# Editing a nanobody against phosphoribosylglycinamide formyltransferase

The target is phosphoribosylglycinamide formyltransferase from Bacillales.

Target sequence: METERLITTDKGLRLLARIRTICMALPETEEKIDGFGHTSFRVQDKPYVMMGQTGDVANLHLKTDKETQSLLLAREDDAYRMTPYIGRHGWVTAVHADPDADAAVWYELTELITEAYLRTAPKRLRNSFLRS

Starting nanobody, numbered sequentially rather than by an antibody scheme: QVQLQESGGGLVQAGGSLRLSCAASGRTENIYRMGWFRQAPGKEREFVAAVRWNGGTTYNADSVKGRFTISRDNAKNTVSLQMNSLKPEDTAVYYCAAKDLDPGTGLFERYWGQGTQVTVSS

Modelled complex:
Amino acid sequence: METERLITTDKGLRLLARIRTICMALPETEEKIDGFGHTSFRVQDKPYVMMGQTGDVANLHLKTDKETQSLLLAREDDAYRMTPYIGRHGWVTAVHADPDADAAVWYELTELITEAYLRTAPKRLRNSFLRS
Amino acid sequence: QVQLQESGGGLVQAGGSLRLSCAASGRTENIYRMGWFRQAPGKEREFVAAVRWNGGTTYNADSVKGRFTISRDNAKNTVSLQMNSLKPEDTAVYYCAAKDLDPGTGLFERYWGQGTQVTVSS
Repeated sequence: METERLITTDKGLRLLARIRTICMALPETEEKIDGFGHTSFRVQDKPYVMMGQTGDVANLHLKTDKETQSLLLAREDDAYRMTPYIGRHGWVTAVHADPDADAAVWYELTELITEAYLRTAPKRLRNSFLRS
Repeated sequence: QVQLQESGGGLVQAGGSLRLSCAASGRTENIYRMGWFRQAPGKEREFVAAVRWNGGTTYNADSVKGRFTISRDNAKNTVSLQMNSLKPEDTAVYYCAAKDLDPGTGLFERYWGQGTQVTVSS
């Protein structure tokens, strides 16, 4: 089993830069390197997006709920897989994440990231989002 | 809980225009996104365009970028899709979709309209 590490490849860093832009636009998001070397985006110190590198491949992990996870894993295009170790807690890995992906892919990822944030955020931030 | 009603579909010649509308009713206060999907015979339903209620940010599929414009009227809980430069490949049933968020639980729910047929003749 290959251990994830910090992202170092050019393609991976470009992917990370796009993910950072989405996450840091969400209120009270903080970026941290966790104890396992993952780049994590957190609200109230709870992660909702994590990224790491296996070999030369950057991986994008998104927190979902069990229902959303089941729908994503059932897709015929295999665009998502269960995240190792934490998948039992609703996490998926986006196989199709690429810094140069088309607009439909980036819309989907942006909405899943926004939903991960809203699912993880406290009630006050969810209310603020709905009223903004 | 949220009901969606589409209107504006029909038959149009290639190069023409149509405007679709979708009105949301019921418990609409927690809708955070509305948009359009379409499904052609024998194909999977595909994303067309969406608008986020907060901030009004819009998104378009690449296949319709520059030709379709989504807009909203917050006062009436209505979104519209202006479709210009229509092509035969735009022929499909167009579905309005809405998504809400329960701020207390963090749970999401998606709602669909019944669909409206758009047919573009060559």

Every structure and every effect of an edit described here is inferred from computational predictions, not measured.

## The loops facing the target's charged residues

Does Arg33Asn/Lys99Asn/Asp102Ser/Pro103His strengthen how the binder holds onto the target? In the starting design, our first parent sequence, Arg33 forms salt bridges with target Glu111 and Glu115, and Lys99 with Glu115. Asp102 grazes target Arg126, while Pro103 hydrogen-bonds to it through the backbone and rests on target Asn127 and Leu130.

No, predicted binding gets weaker. The pose shifts, Ser102 and His103 make no lasting contact, and both asparagines hydrogen-bond to target Glu111, probably a poor exchange for the salt bridges.

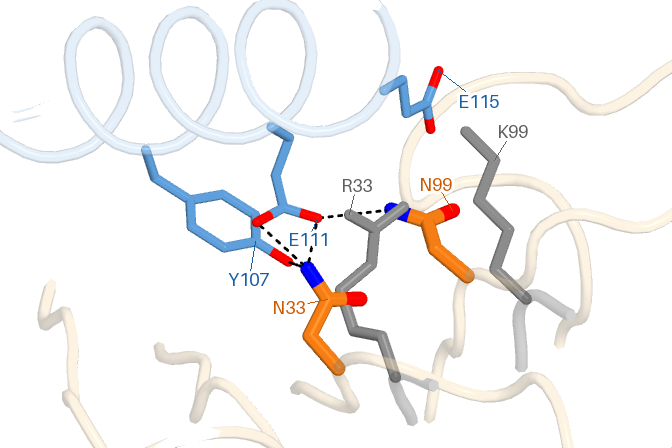
Arg33Asn/Lys99Asn beside target Tyr107, Glu111 and Glu115, with old side chains gray, new ones orange and target residues blue. Dashes in these pictures mark polar contacts in a single prediction; the discussion ignores those that don't recur across predictions.

What happens to binding when the binder carries Asn30Ser/Ala50Thr/Lys99Glu/Gly106Ser? Asn30 lies against target Leu130, Ala50 against target Tyr107 and Lys99 against target Glu115, while Gly106 skims target Arg119 and Arg126.

Binding is predicted to deteriorate. Ser106 settles against both arginines, but Ser30 and Thr50 loosen their contacts. Glu99 also puts a negative charge beside target Glu115, a plausible source of repulsion.

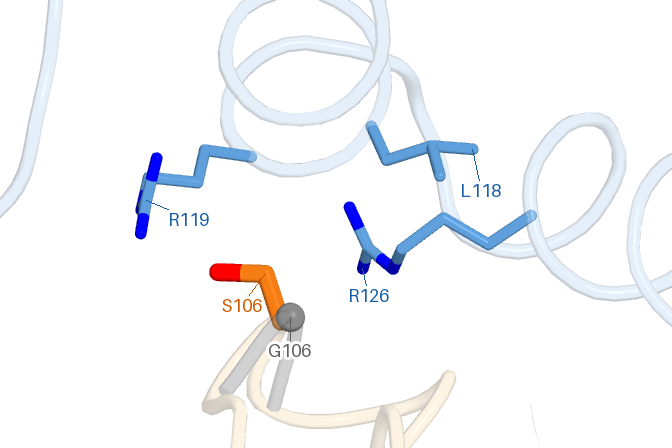
Gly106Ser with target Leu118, Arg119 and Arg126.

Should we expect Tyr32Ile/Arg52Lys/Tyr59Phe/Pro103Ser to leave binding intact, or change it? Tyr32 in CDR1 hydrogen-bonds to target Glu115 and leans on target Phe129. In CDR2, Arg52 pairs with target Glu111 and Tyr59 meets target Tyr107. Pro103 in CDR3 touches target Arg126, Asn127 and Leu130.

The prediction is a large change for the worse. No reliable pose emerges, so the contacts cannot tell us which edit is responsible.

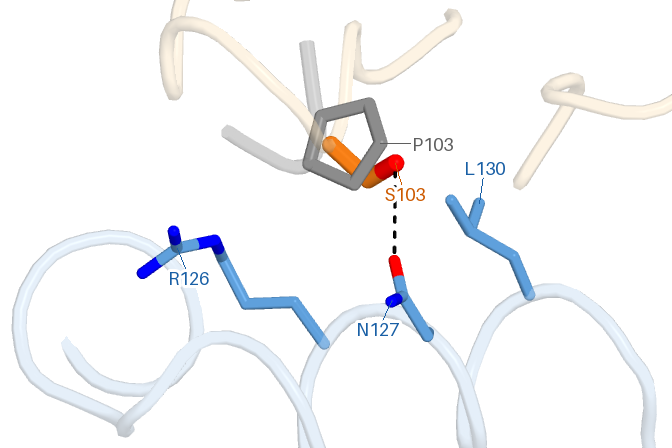
Pro103Ser with target Arg126, Asn127 and Leu130.

If Asp102Lys goes into CDR3, is the complex more or less stable? The aspartate only brushes target Arg126.

It is computed to be less stable. Lysine brushes the same arginine, so the contacts do not explain the loss, though a positive charge may be unwelcome there.

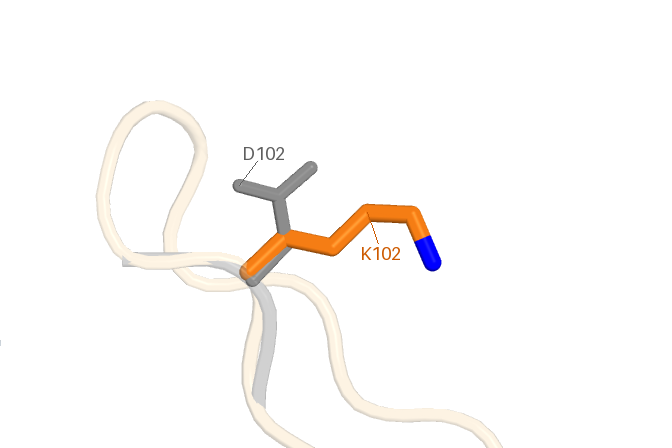
Asp102Lys, with no target residue near enough to be drawn.

## CDR2 and its neighbouring loops

Does Arg52Phe/Pro103Trp tighten the binder's hold? Arg52 supplies a salt bridge to target Glu111, and Pro103 a backbone hydrogen bond to target Arg126, along with contacts to target Asn127 and Leu130.

Yes, predicted binding strengthens, and this becomes the parent sequence. Phe52 lies across target Tyr107, Thr110 and Glu111, while Trp103 covers target Arg126 and Leu130. In the binder's framework, Phe37 now reaches target Tyr107 and Phe47 reaches target Ala104. Broader packing may outweigh the lost polar contacts, although neither edit can take the credit alone.

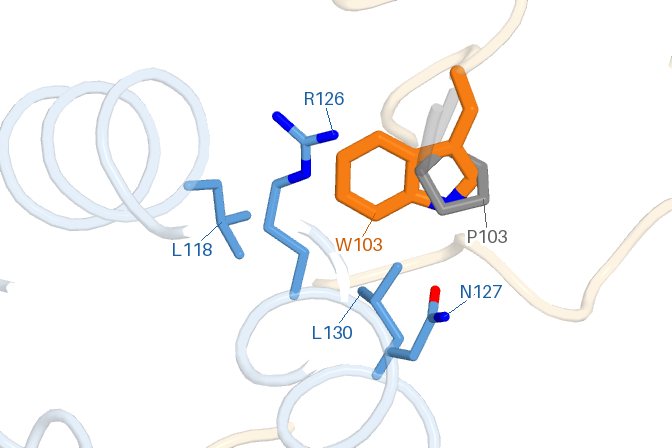
Pro103Trp with target Leu118, Arg126, Asn127 and Leu130.

What happens to binding with Ala50Pro/Asn54Leu? Both sit in CDR2, where Ala50 touches target Tyr107, and Asn54 hydrogen-bonds to the backbone of target Ala25 and rests on target Phe129.

Modelled binding deteriorates sharply, and the binder cannot be placed with confidence. Proline may distort the backbone, and leucine's side chain cannot replace the hydrogen bond.

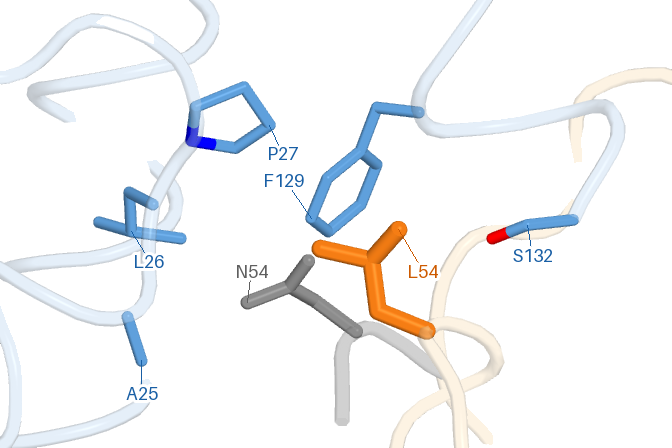
Asn54Leu with target Ala25, Leu26, Pro27, Phe129 and Ser132.

## Around target Glu111 and Glu115

Should Tyr32Ile/Phe52Tyr/Lys99Pro/Leu101Ile leave binding intact, or change it? Tyr32 now spans target Glu111, Thr114, Glu115 and Leu118, and Phe52 covers target Tyr107, Thr110 and Glu111. Lys99 forms salt bridges with both glutamates, while Leu101 only skims target Leu118 and Arg126.

Expect a change much for the worse, with no dependable pose in the prediction. Losing the charge at 99 or the ring at 32 could explain it, but this round does not separate the edits.

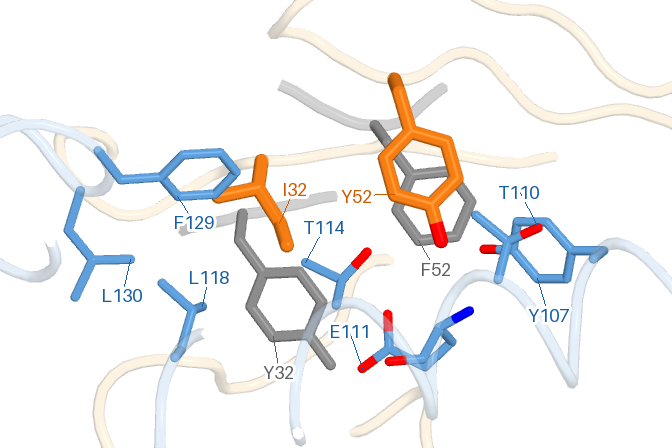
Tyr32Ile/Phe52Tyr with target Tyr107, Thr110, Glu111, Thr114, Leu118, Phe129 and Leu130.

With Lys99Arg alone, is the complex more or less stable? This CDR3 lysine lies against target Glu111 and pairs with both it and target Glu115.

It is predicted to be less stable. Arginine keeps only the bridge to Glu115 and brings its charge close to target Arg119. The size and shape of the charged group therefore seem to matter as well as its sign.

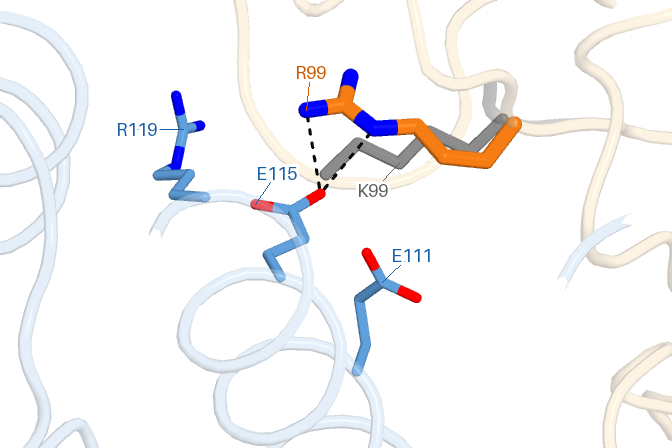
Lys99Arg with target Glu111, Glu115 and Arg119.

Does Tyr32His/Arg33Lys strengthen binding? In CDR1, Tyr32 lies along the target helix and hydrogen-bonds to its Glu115. Arg33 forms a salt bridge with target Glu111 and both touches and hydrogen-bonds to target Tyr107.

No, computed binding gets far weaker, and the pose is uncertain. Histidine may cover too little of the helix, and lysine may fail to reproduce arginine's hydrogen bonding.

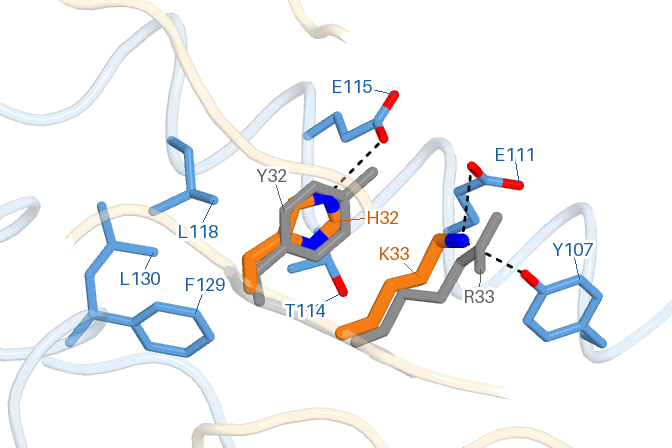
Tyr32His/Arg33Lys with target Tyr107, Glu111, Thr114, Glu115, Leu118, Phe129 and Leu130.

What becomes of binding under Tyr32Arg/Trp53His/Asn54Tyr/Phe108Tyr? Tyr32 and the CDR3 residue Phe108 both press on target Glu115 and Leu118. Trp53 grazes target Ser132, and Asn54 meets target Ala25 and Phe129.

Predicted binding falls steeply, leaving no trustworthy pose to inspect. One possibility is that more polar groups at 32 and 108 suit the nonpolar surface of target Leu118 poorly.

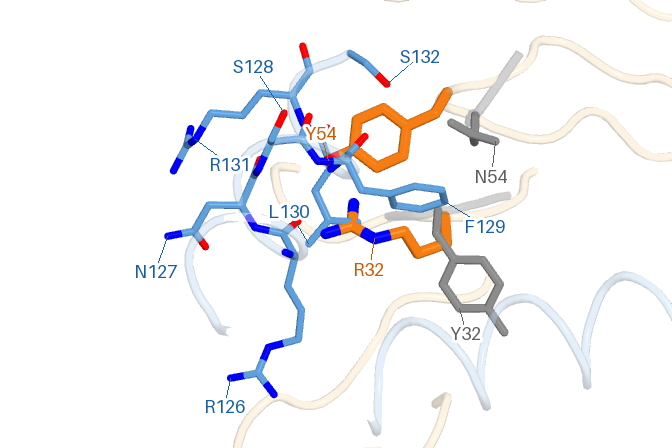
Tyr32Arg/Asn54Tyr laid onto the parent sequence's pose, beside target residues Arg126 through Ser132.

Should we expect Lys99Ser to preserve binding, or change it? The lysine it replaces bridges target Glu111 and Glu115.

The computed change is greatly for the worse. Serine hydrogen-bonds to Glu111, and binder Arg110 picks up a salt bridge with Glu115. Apparently neither makes up for a positive charge positioned to serve both glutamates.

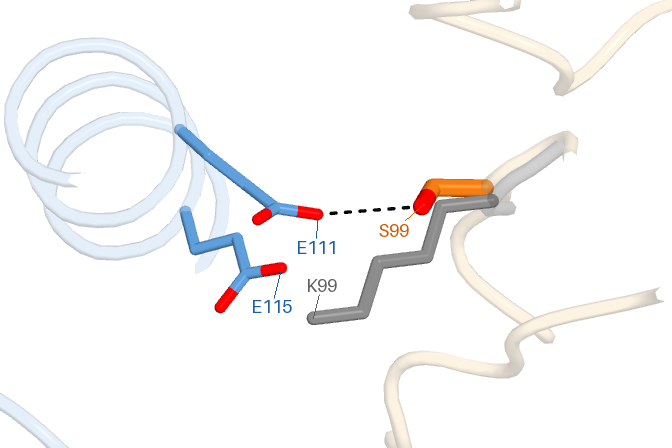
Lys99Ser with target Glu111 and Glu115.

If Phe52Asp goes in, is the complex more or less stable? The ring sits on target Tyr107, Thr110 and Glu111.

It is modelled as far less stable, without a settled pose. Aspartate removes the broad nonpolar surface and would place a negative charge near Glu111, both likely penalties.

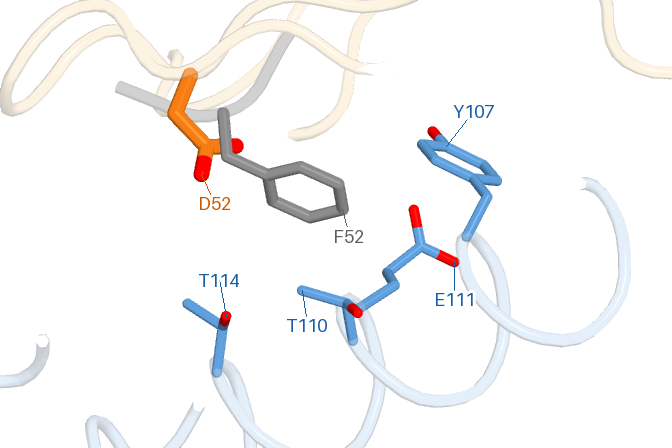
Phe52Asp with target Tyr107, Thr110, Glu111 and Thr114.

## The rim near target Phe129 and Leu130

Does Asn30Gly/Tyr32Phe/Asn54Gln/Trp103Leu strengthen the binder's grip? Asn30 and Trp103 touch target Leu130, with Trp103 also on target Arg126. Tyr32 hydrogen-bonds to target Glu115, and Asn54 to the backbone of target Ala25.

Yes, binding is predicted to strengthen, and all four edits enter the parent sequence. Phe32 rests on target Thr114, Glu115 and Leu118 without the hydrogen bond, suggesting that the ring matters more than the hydroxyl. The longer Gln54 reaches target Leu26, Pro27 and Phe129 and hydrogen-bonds to target Ser132. Leu103 stays on target Leu130, which Gly30 hardly meets. Any of these edits could contribute to the gain.

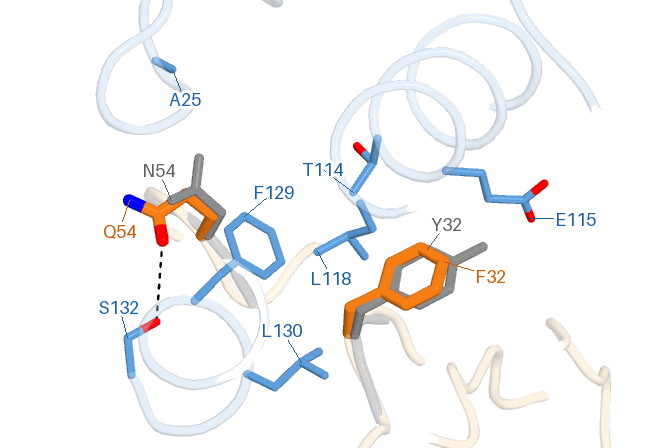
Tyr32Phe/Asn54Gln with target Ala25, Thr114, Glu115, Leu118, Phe129, Leu130 and Ser132.

What happens when the binder carries Gly30Ala/Phe52His/Leu101Arg/Leu103Phe? Gly30 skims target Leu130, both leucines lie against it, and Leu101 also meets target Leu118. Phe52 remains on the patch around target Tyr107.

Binding is expected to deteriorate badly, and no clear pose is found. A charged Arg101 among leucines and a more polar ring at 52 are both plausible causes.

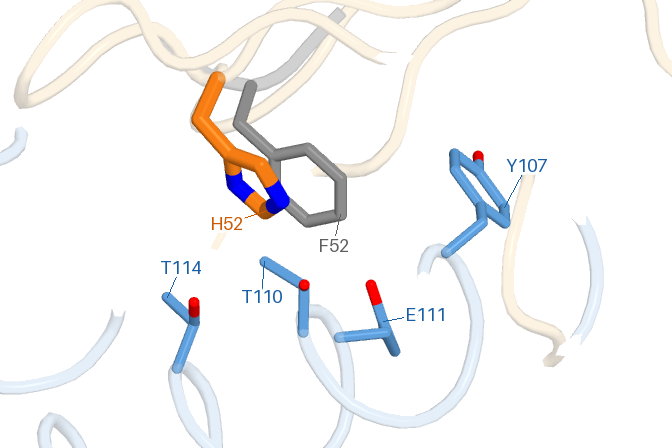
Phe52His with target Tyr107, Thr110, Glu111 and Thr114.

Should Glu29Thr/Ile31Leu/Phe32Trp/Lys99Gly leave binding intact? Glu29 and Ile31 in CDR1 make only glancing contact with target Leu130. Phe32 covers target Thr114, Glu115 and Leu118, and Lys99 pairs with target Glu111 and Glu115.

No, predicted binding is far worse, and the binder's placement is unresolved. Removing the lysine is costly in earlier rounds and may be enough here, though tryptophan could also crowd the helix.

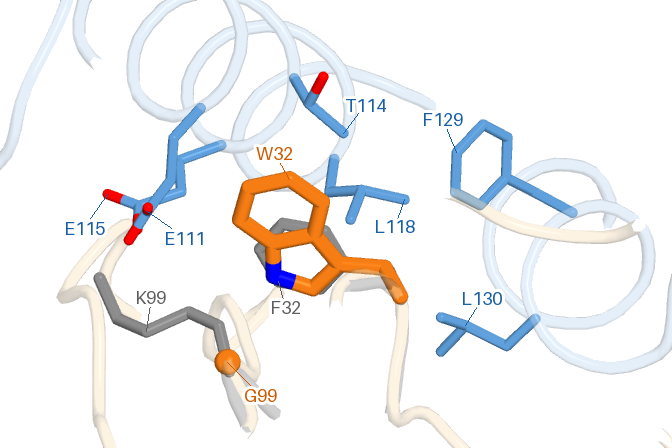
Phe32Trp/Lys99Gly laid onto the parent sequence's pose, with target Glu111, Thr114, Glu115, Leu118, Phe129 and Leu130.

## Along the target helix from Tyr107 to Arg119

If Gly30Asn/Phe52Arg restores two starting residues, is the complex more or less stable? Gly30 scarcely reaches target Leu130, while Phe52 lies on target Tyr107, Thr110 and Glu111.

It is predicted to be much less stable. Asn30 touches target Leu130 and hydrogen-bonds to target Arg131, while Arg52 pairs with target Glu111 and hydrogen-bonds to target Thr114. Yet the pose shifts, and binder Phe37 leaves target Tyr107. The added polar contacts seem to be worth less than the aromatic packing they replace.

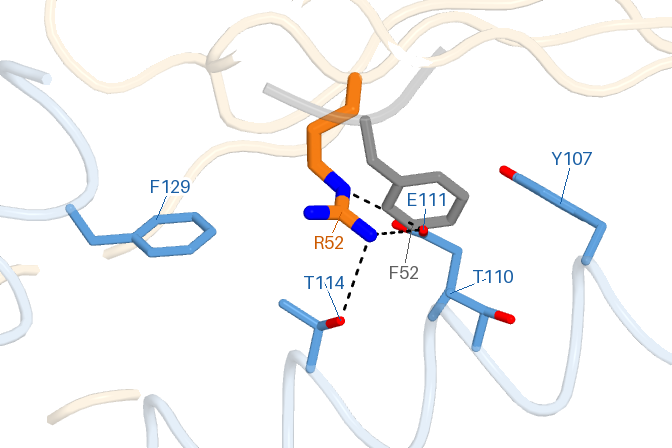
Phe52Arg with target Tyr107, Thr110, Glu111, Thr114 and Phe129.

Does Phe108Ser strengthen binding? This CDR3 ring sits against target Glu115, Leu118 and Arg119.

No, modelled binding gets much weaker. Serine finds no consistent partner and the binder adopts a different pose, which suggests that the ring helps anchor it on the helix.

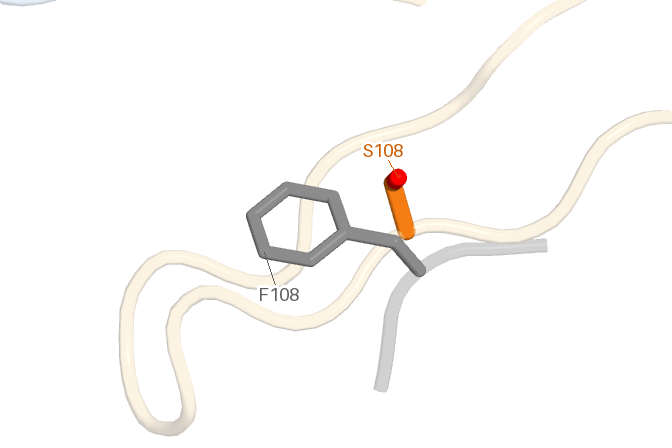
Phe108Ser, with the old binder laid onto the new pose and no target residue near enough to be drawn.

What happens to binding with Arg33Thr? The CDR1 arginine leans on and hydrogen-bonds to target Tyr107, and forms a salt bridge with target Glu111.

Predicted binding improves, and the edit is kept. Threonine only grazes those two residues, but binder Arg110 now hydrogen-bonds to target Tyr107, and binder Phe32 gains contact with target Glu111. The smaller side chain may give its neighbours room to fit better.

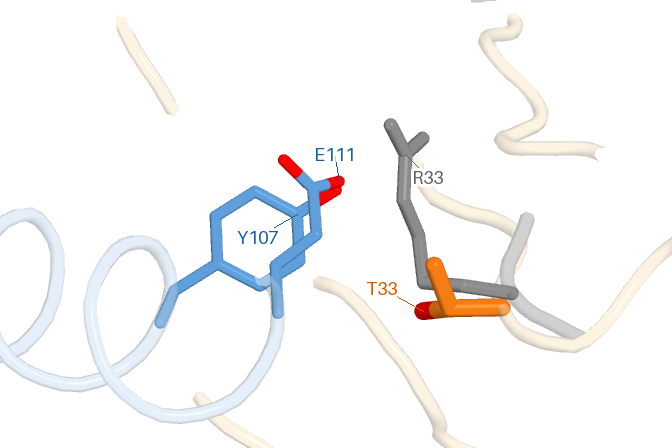
Arg33Thr with target Tyr107 and Glu111.

## The whole interface

The best design carries Asn30Gly/Tyr32Phe/Arg33Thr/Arg52Phe/Asn54Gln/Pro103Leu. It is predicted to bind far better than the start, with a confidently modelled interface.

Final sequence: QVQLQESGGGLVQAGGSLRLSCAASGRTEGIFTMGWFRQAPGKEREFVAAVFWQGGTTYNADSVKGRFTISRDNAKNTVSLQMNSLKPEDTAVYYCAAKDLDLGTGLFERYWGQGTQVTVSS

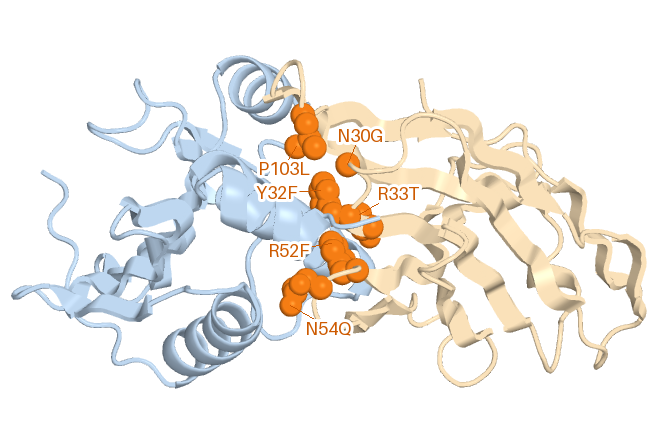
The final complex, with the target pale blue, the binder pale orange and side chains that differ from the start as orange spheres.

The predictions favor aromatic rings along the target helix, despite its charges. Binder Phe52 covers target Tyr107, Thr110 and Glu111, while binder Phe37, Phe47, Ala50 and Tyr59 also gather around Tyr107. Farther along, binder Phe32 and Phe108 share target Glu115 and Leu118. Single edits support the rings at 52 and 108, whereas the evidence at 32 comes from combined edits.

They also favor lysine at binder position 99, where it pairs with target Glu111 and Glu115, and threonine over arginine at 33, with binder Arg110 taking up the bonds to target Tyr107 and Glu111. At the rim, the best design sets Leu101 and Leu103 against target Leu130, and Gln54 against target Pro27 and Phe129, though none is tested alone.

The predictions disfavor replacing the binder's Lys99, even with arginine, putting a charge at 52, shrinking Phe108 to serine, or placing lysine at 102.